User: How does this starting antibody Fv sit on its target, the leucine-responsive regulatory protein from Gammaproteobacteria?

Target: MELSERVGLSPSATLRRVQDLERKGVIKGYRAVLDNQQMGVGFVAYVSIGLASHSKHAQLGFEEHVRFVDQVVECHNITGSNEYLLRVETQDLAAYKAFHADVLGECEHVKAITTMVVMDTPKDER

Starting design: VH: EVQLLESGGGLVQPGGSLRLSCAASGFSFFVYPMSWVRQAPGKGLEWVSAITSLSRRIYYADSVKGRFTISRDNSKNTLYLQMNSLRAEDTAVYYCAKRGGHKRGLSFWGQGTLVTVSS VL: DIQMTQSPSSLSASVGDRVTITCRASQSVLNFFNWYQQKPGKAPKLLIYAGDKLESGVPSRFSGSGSGTDFTLTISSLQPEDFATYYCQQNISLQTTFGQGTKVEIK

The predicted pose of the binder on its target:
Amino acid sequence: MELSERVGLSPSATLRRVQDLERKGVIKGYRAVLDNQQMGVGFVAYVSIGLASHSKHAQLGFEEHVRFVDQVVECHNITGSNEYLLRVETQDLAAYKAFHADVLGECEHVKAITTMVVMDTPKDER
Amino acid sequence: EVQLLESGGGLVQPGGSLRLSCAASGFSFFVYPMSWVRQAPGKGLEWVSAITSLSRRIYYADSVKGRFTISRDNSKNTLYLQMNSLRAEDTAVYYCAKRGGHKRGLSFWGQGTLVTVSS
Amino acid sequence: DIQMTQSPSSLSASVGDRVTITCRASQSVLNFFNWYQQKPGKAPKLLIYAGDKLESGVPSRFSGSGSGTDFTLTISSLQPEDFATYYCQQNISLQTTFGQGTKVEIK
């Protein structure tokens, strides 16, 4: 109903267009956009990770290391001097300190960690 | 010092239910994936279930799927296993285990709690 | 799923002997592979991780080798305290599997 009003189509035409995008694989799925404060997320950082080795073994080891740590909400293999950019969400700075020490500090392949704390998100249209 | 202490085991009849707990201390519980592994008397190790650090993904062995529920309460540093519709073949020592960093697998284990399913 | 097959199922050896235990995965696990020691009445203890790395506090007489599908645990000079059952494990995901175990008995 509300989507059809915003795109200027009838409800039935909107539904058919959405279903067509899903069939084509243009829409891969749906998820809610959540309020971090109501979810208890008080600390957000982007973390740049440099590995001691660029081997596939080191990359797979790091990716598996963080895969099941839910505080890591994004993990990107990037170009440049470092190999990964993480988005890390925790309750507060104390929780981030524990994450940094236990998850990042115990990873044998990691040689460099740069934490960039998010102060504000004035635009987020992903 | 890392400690994992399982409790809640005991004797139960087939079809019954039991809830296991695992109290964790000495580490930042909330950032670690956790697992349950069991061992029937005189038998080998069998992985049962695993849960990610904030419970976003949960996994079960086929032998327990639909009957067992893993959960955690990070505010209490406690891992749980709710076991329903118990069968004689579920008789085992149940271990709580912490996933270690960087390919260590299950780096630390509790001492286990015995579950006996018998008429 | 990935099946782990250990060999032998049991063995007897004398103090001072070199002992070798093998484990084969049904498909490659790269080096996401661990060895555990379990003494009677005790929980398992991690010995070797990532195929060949010693966990802290593990005596240097223990060593691991292999990658992909074929892995070996070696005890270079068996000691009386090494009487135990040894398990291999693939750890490529949280849905891990263990080998059936190898019981090592001291003659």
């Amino acid at each position: 109903m509300e989507l059809s009003e915003r795109v200027g189509l009838s409800p039935s035409a909107t539904l058919r267009r959405v279903q067509d995008l899903e069939r084509k694989g243009v829409i891969k799925g749906y998820r809610a956009v959540l309020d971090n404060q109501q979810m208890g997320v008080g600390f957000v950082a982007y973390v740049s990770i440099g590995l001691a080795s660029h081997s596939k073994h080191a990359q797979l080891g790091f990716e598996e290391h963080v895969r099941f740590v839910d505080q890591v909400v994004e993990c990107h293999n990037i170009t440049g001097s470092n190999e990964y950019l993480l988005r890390v969400e925790t309750q507060d700075l104390a929780a981030y300190k524990a994450f940094h020490a236990d998850v990042l500090g115990e990873c044998e392949h990691v040689k460099a960690i740069t934490t960039m704390v998010v102060m504000d998100t004035p635009k987020d249209e992903r | 010092e890392v400690q994992l202490l399982e409790s809640g085991g005991g004797l139960v009849q087939p079809g019954g239910s039991l809830r296991l707990s695992c109290a964790a201390s000495g580490f930042s519980f909330f950032v670690y994936p956790m697992s349950w592994v069991r061992q029937a008397p005189g038998k080998g190790l069998e992985w049962v279930s695993a849960i990610t650090s904030l419970s976003r993904r949960i996994y079960y062995a086929d032998s327990v799927k639909g009957r067992f529920t893993i959960s955690r309460d990070n505010s209490k540093n406690t891992l749980y296993l709710q076991m329903n519709s118990l069968r004689a073949e579920d008789t085992a020592v149940y271990y709580c285990a912490k996933r270690g960093g960087h390919k260590r697998g299950l780096s630390f284990w509790g001492q286990g709690t015995l579950v006996t399913v018998s008429s | 799923d990935i099946q782990m097959t250990q060999s032998p199922s049991s063995l007897s050896a004398s103090v001072g002997d070199r002992v070798t235990i093998t484990c084969r995965a049904s498909q490659s696990v790269l080096n996401f592979f661990n060895w555990y020691q379990q003494k009677p009445g005790k929980a398992p203890k991690l010995l070797i991780y990532a195929g060949d790395k010693l966990e802290s506090g593990v005596p240097s007489r223990f060593s691991g080798s292999g990658s992909g599908t074929d892995f070996t645990l070696t005890i270079s000079s068996l000691q009386p305290e090494d009487f135990a059952t040894y398990y291999c494990q693939q750890n490529i995901s949280l849905q891990t599997t263990f080998g059936q175990g190898t019981k090592v008995e001291i003659k």

Reply: The structures and all changes in binding described here are computed, not measured. Numbering runs sequentially along each chain.

Heavy-chain F30 and V31 rest on a target helix at A95, A98, F99 and V103, while heavy-chain S28 hydrogen bonds to its D102. CDR-H2 grips the target loop from F68 to Q71, largely through backbone hydrogen bonds to D70. CDR-H3 reaches target H65 and E108, and light-chain F32 lies against target E64.

User: What happens with heavy-chain R56Y and R99Y plus light-chain F32Y?

Reply: Predicted binding is weaker. Heavy-chain Y56 keeps the arginine's contacts with target D70, but heavy-chain Y99 loses the packing on target F68, and light-chain Y32 only grazes target E64. Heavy-chain P33 also leaves F68. Uncovering that aromatic ring may be costly, though no swap can be blamed alone.

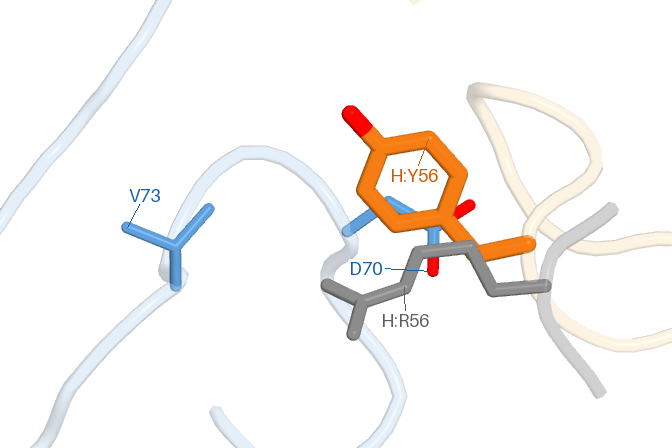
Heavy-chain R56Y near target D70 and V73, with the old side chain gray, the new one orange and target residues blue. The close-ups each come from a single predicted structure, whose polar contacts are dashed; only those that persist from model to model count as bonds in the text.

User: And heavy-chain Y59F with light-chain N31L?

Reply: Predicted binding is about the same, so the start remains the running best. Heavy-chain F59 settles against target F68, which the tyrosine hardly reaches. Light-chain L31 still touches target H57 but cannot make asparagine's hydrogen bond. The gains and losses may cancel.

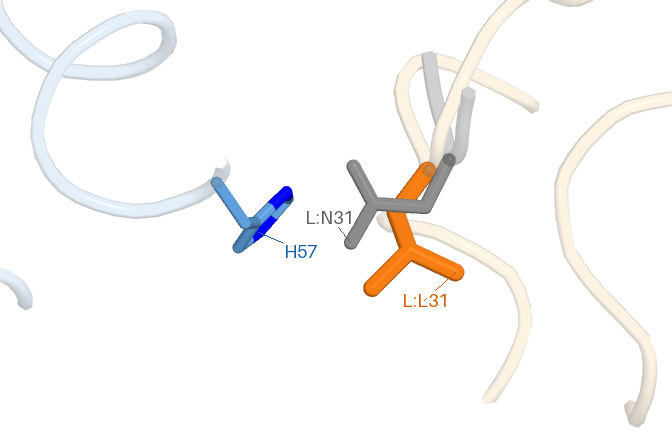
Light-chain N31L beside target H57.

User: What about heavy-chain V31I with light-chain F32Y?

Reply: This variant is predicted to bind more weakly. Heavy-chain I31 meets target A98 and D102 instead of F99 and V103, plausibly poorer company for a hydrophobic side chain. Light-chain Y32 leaves target E64, and heavy-chain P33 and T52 come off target F68.

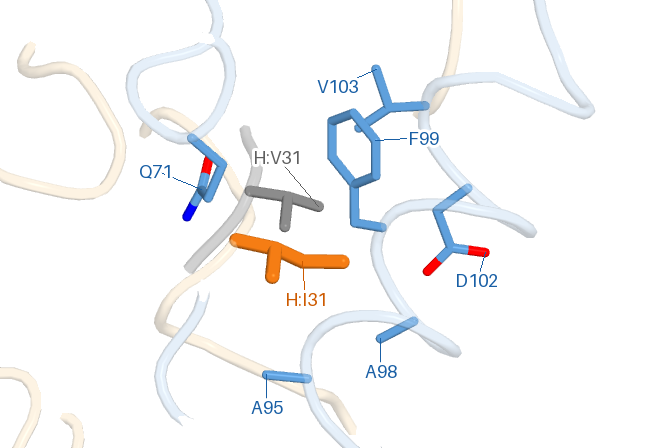
Heavy-chain V31I among target A98, F99, D102 and V103.

User: How do heavy-chain V31L and R56K fare?

Reply: Predicted binding is stronger, and both swaps enter the running best. Heavy-chain L31 retains valine's contacts with target F99 and V103 and adds Q71 and A98. Heavy-chain K56 holds target D70 just as arginine does. Leucine's longer reach is therefore the likelier explanation, although the pair is not separated.

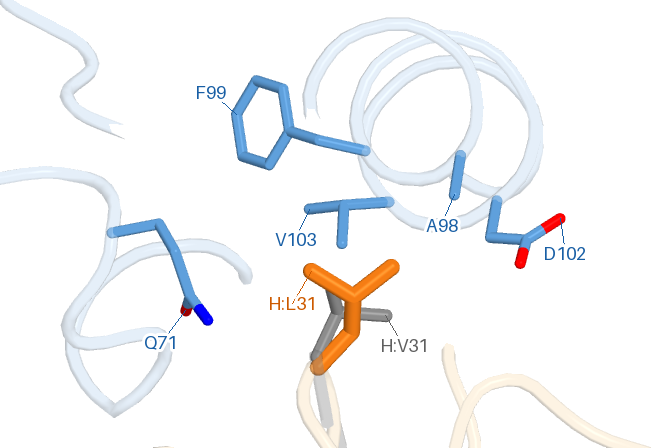
Heavy-chain V31L with target Q71, A98, F99 and V103.

User: What does heavy-chain G101L do on that background?

Reply: It leaves predicted binding essentially unchanged and is not kept. Leucine packs against target H65, D102 and V103, where glycine offers almost nothing. However, heavy-chain L31 loses V103 and heavy-chain S28 loses its bond to D102, so contacts seem to be traded more than added.

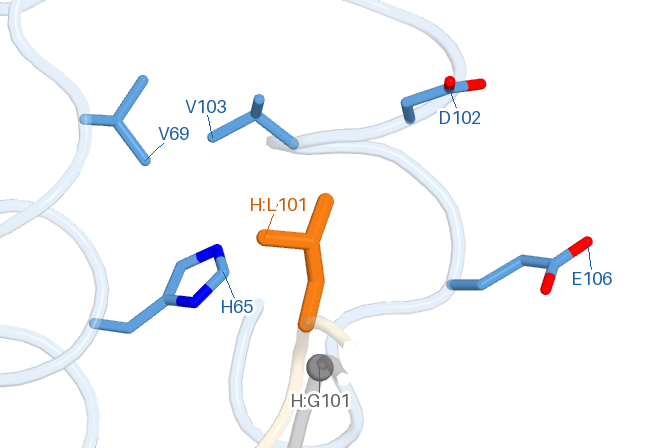
Heavy-chain G101L near target H65, D102, V103 and E106.

User: And heavy-chain S53N?

Reply: Predicted binding is far weaker. Asparagine preserves serine's hydrogen bonds to target D70 and Q71 and also presses against D70. Nearby, heavy-chain F30 loses its backbone bond to Q71 and its packing on target A95, while heavy-chain L31 leaves Q71. The extra bulk probably pries CDR-H1 from its seat.

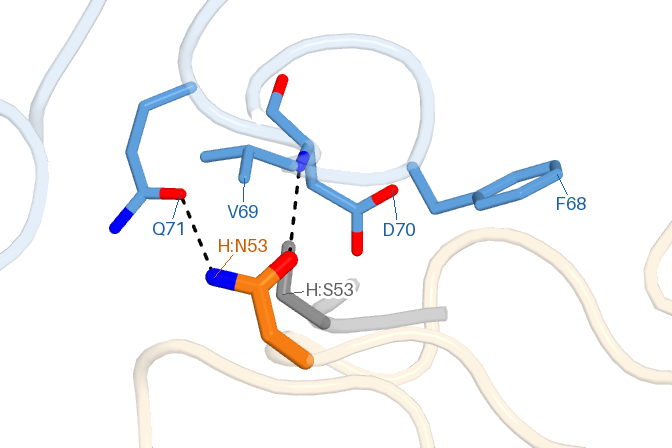
Heavy-chain S53N beside target F68, V69, D70 and Q71.

User: What comes of heavy-chain S53G and H102G with light-chain F32Y?

Reply: The combination gives stronger predicted binding and becomes the running best. Light-chain Y32 adds a hydrogen bond to its packing on target E64, a natural partner for a hydroxyl. Heavy-chain G53 gives up serine's side-chain bonds, and heavy-chain G102 sheds histidine's contacts with target E106, C107 and E108. Meanwhile, heavy-chain K56 gains a bond to the target D70 backbone, and heavy-chain K103 meets E64.

The glycines may let the loops settle differently. No swap earns sole credit, and F32Y also appears in two variants with weaker predicted binding.

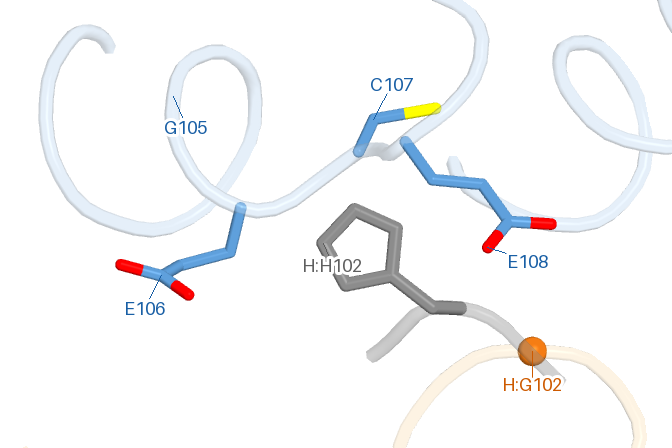
Heavy-chain H102G near target E106, C107 and E108.

User: What if heavy-chain G101L is made now?

Reply: This time predicted binding is stronger, and the swap is carried forward. Glycine has no lasting contact here, whereas leucine lies against target H65, V69 and V103. Heavy-chain R99 loses a salt bridge to target E64, but the CDR-H1 contacts survive. The preceding swaps, perhaps especially the neighboring glycine, seem to let leucine reach this largely hydrophobic patch without displacing heavy-chain L31.

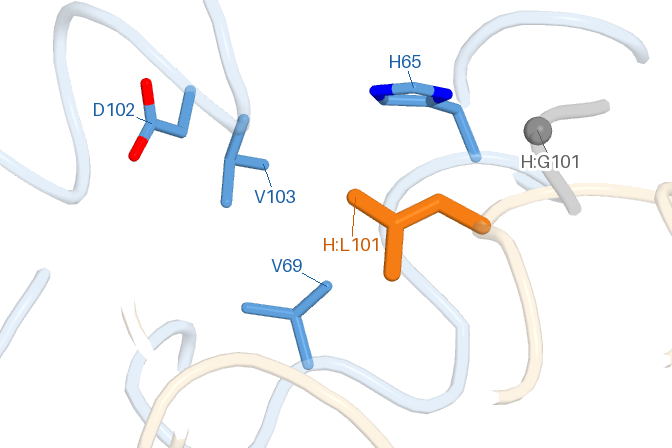
Heavy-chain G101L among target H65, V69, D102 and V103.

User: How about heavy-chain L54I?

Reply: There is no real change in predicted binding, so leucine stays. Isoleucine keeps the backbone bond and packing at target D70 but loses Q71, while heavy-chain S55 gains a backbone bond to D70. A grip made mostly through the backbone may tolerate the altered shape.

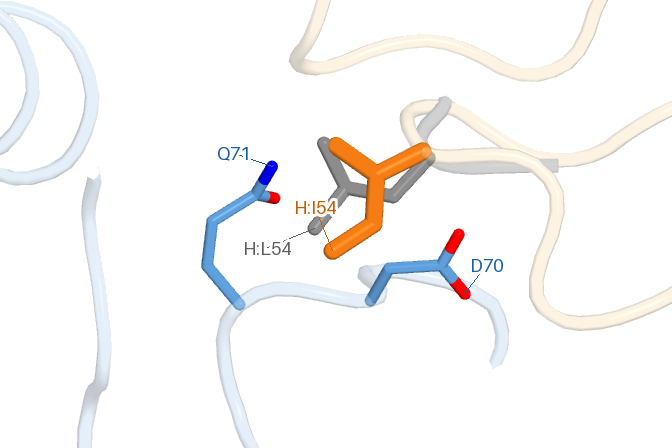
Heavy-chain L54I beside target D70 and Q71.

User: And heavy-chain S55T next door?

Reply: Predicted binding holds level, and the swap is not adopted. Threonine makes a backbone hydrogen bond to target D70, which serine only brushes. That aspartate already has several partners, so another may add little.

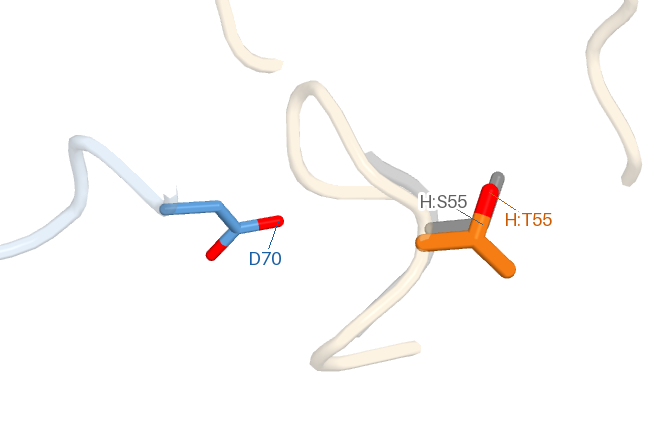
Heavy-chain S55T next to target D70.

User: What do heavy-chain L101I and G102P do together?

Reply: They weaken predicted binding. Heavy-chain I101 keeps target V103 but loses H65 and V69, while heavy-chain P102 meets H65 and E106. Heavy-chain S28, F30 and L31 each lose a contact with the target helix. Isoleucine's branching near the backbone or proline's rigidity could spoil the loop's fit.

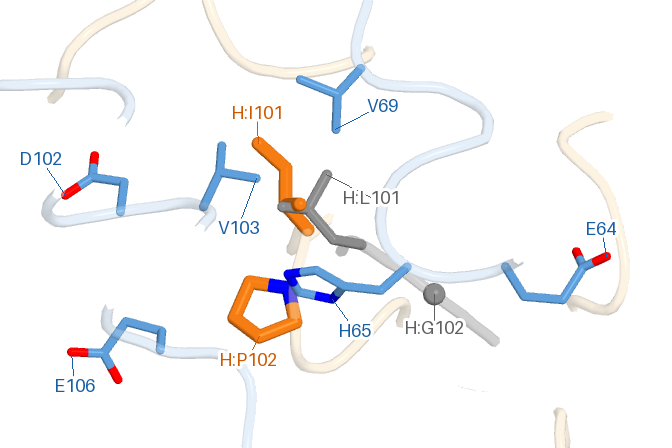
Heavy-chain L101I and G102P with target H65, V69, V103 and E106.

User: What about heavy-chain G102L alone?

Reply: Binding is again predicted to be weaker. Unlike glycine, leucine packs against target H65, E106 and C107, and its backbone bonds to H65. Yet heavy-chain L101 loses target V69, heavy-chain K103 loses target E64, and heavy-chain S28 loses its bond to target D102. Bulk here appears to gain contacts at the expense of more useful ones.

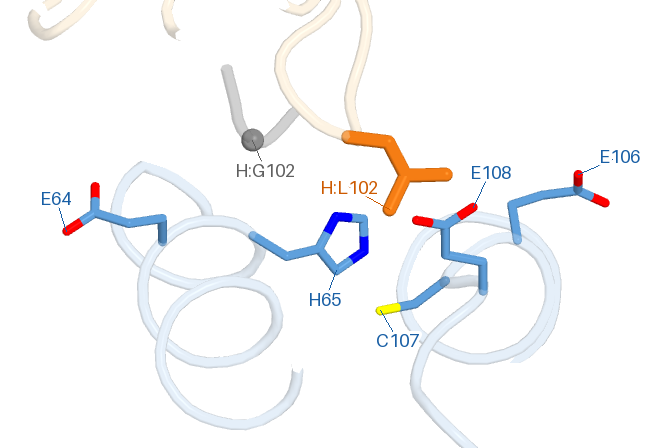
Heavy-chain G102L near target E64, H65, E106 and C107.

User: How does a variant with heavy-chain L31I, L54R and K103Q compare?

Reply: It roughly matches the running best in predicted binding and is set aside. Heavy-chain I31 retains only target V103, and heavy-chain Q103 scarcely reaches target E64. Heavy-chain R54 preserves leucine's contacts with target D70 and Q71. New contacts from heavy-chain F30 to Q71 and heavy-chain S55 to D70 may compensate, but the contacts do not fully explain the tie.

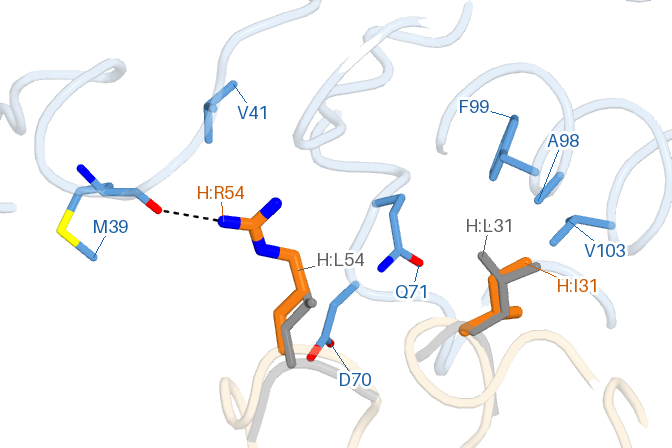
Heavy-chain L31I and L54R with target D70, Q71, A98, F99 and V103.

User: And light-chain I92Q?

Reply: Predicted binding barely moves, so isoleucine remains. Either residue bonds to target R67 through its own backbone, which suggests the side chain matters little. Heavy-chain G53 loses its backbone bond to target D70 at no evident cost.

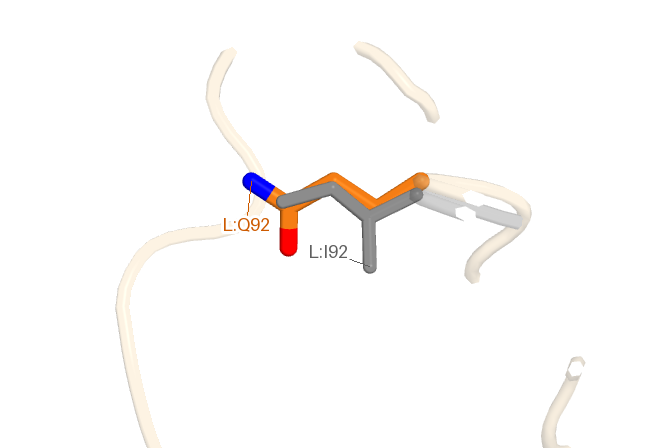
Light-chain I92Q, with no target residue near enough to draw.

User: What happens with heavy-chain S28H, L31E and R99G?

Reply: The result is weaker predicted binding. Heavy-chain H28 keeps the bond to target D102 and adds packing on A98. Heavy-chain E31 bonds to the target F99 backbone, but gives up leucine's packing on Q71, F99 and V103 and brings a negative charge close to D102. Heavy-chain G99 loses target F68. Repulsion and lost packing plausibly outweigh a new salt bridge from heavy-chain K103 to target E64.

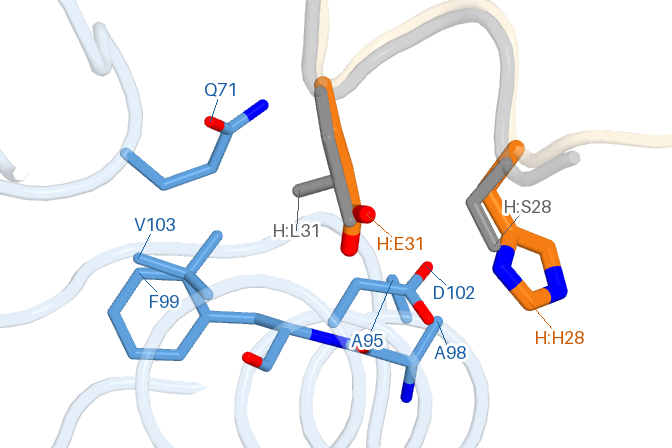
Heavy-chain L31E and S28H among target A98, F99, D102 and V103.

User: Which design is best overall?

Reply: It carries heavy-chain V31L, S53G, R56K, G101L and H102G with light-chain F32Y. Its predicted binding is far stronger than the start's, and its interface is modelled with confidence.

Final design: VH: EVQLLESGGGLVQPGGSLRLSCAASGFSFFLYPMSWVRQAPGKGLEWVSAITGLSKRIYYADSVKGRFTISRDNSKNTLYLQMNSLRAEDTAVYYCAKRGLGKRGLSFWGQGTLVTVSS VL: DIQMTQSPSSLSASVGDRVTITCRASQSVLNYFNWYQQKPGKAPKLLIYAGDKLESGVPSRFSGSGSGTDFTLTISSLQPEDFATYYCQQNISLQTTFGQGTKVEIK

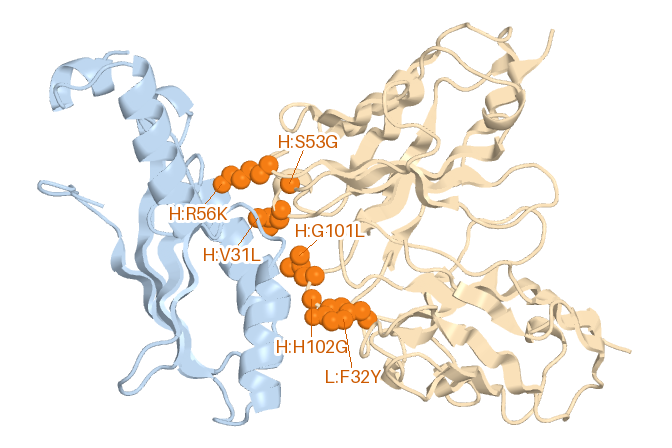
The final complex, with the target pale blue, the binder pale orange and side chains that differ from the start as orange spheres.

User: What does this target want from a binder?

Reply: The predictions favor hydrophobic packing around target V103, with leucine at heavy-chain 31 reaching A98 and F99, and leucine at heavy-chain 101 reaching H65 and V69. Heavy-chain F30 and S28 add packing and a hydrogen bond along the A95 to V103 helix. Target D70 is held largely by the CDR-H2 backbone, with some side-chain freedom at heavy-chain 54 and 55. Heavy-chain R99 and light-chain L94 cover target F68, while light-chain Y32 and heavy-chain K103 meet target E64.

They also favor keeping heavy-chain 53 and 102 small, since leucine at 101 helps only in the background that has glycine at both. They suggest avoiding bulk at those two sites, negative charge near target D102, and swaps that uncover target F68. An added contact seems worthwhile only when the main hydrophobic packing survives it.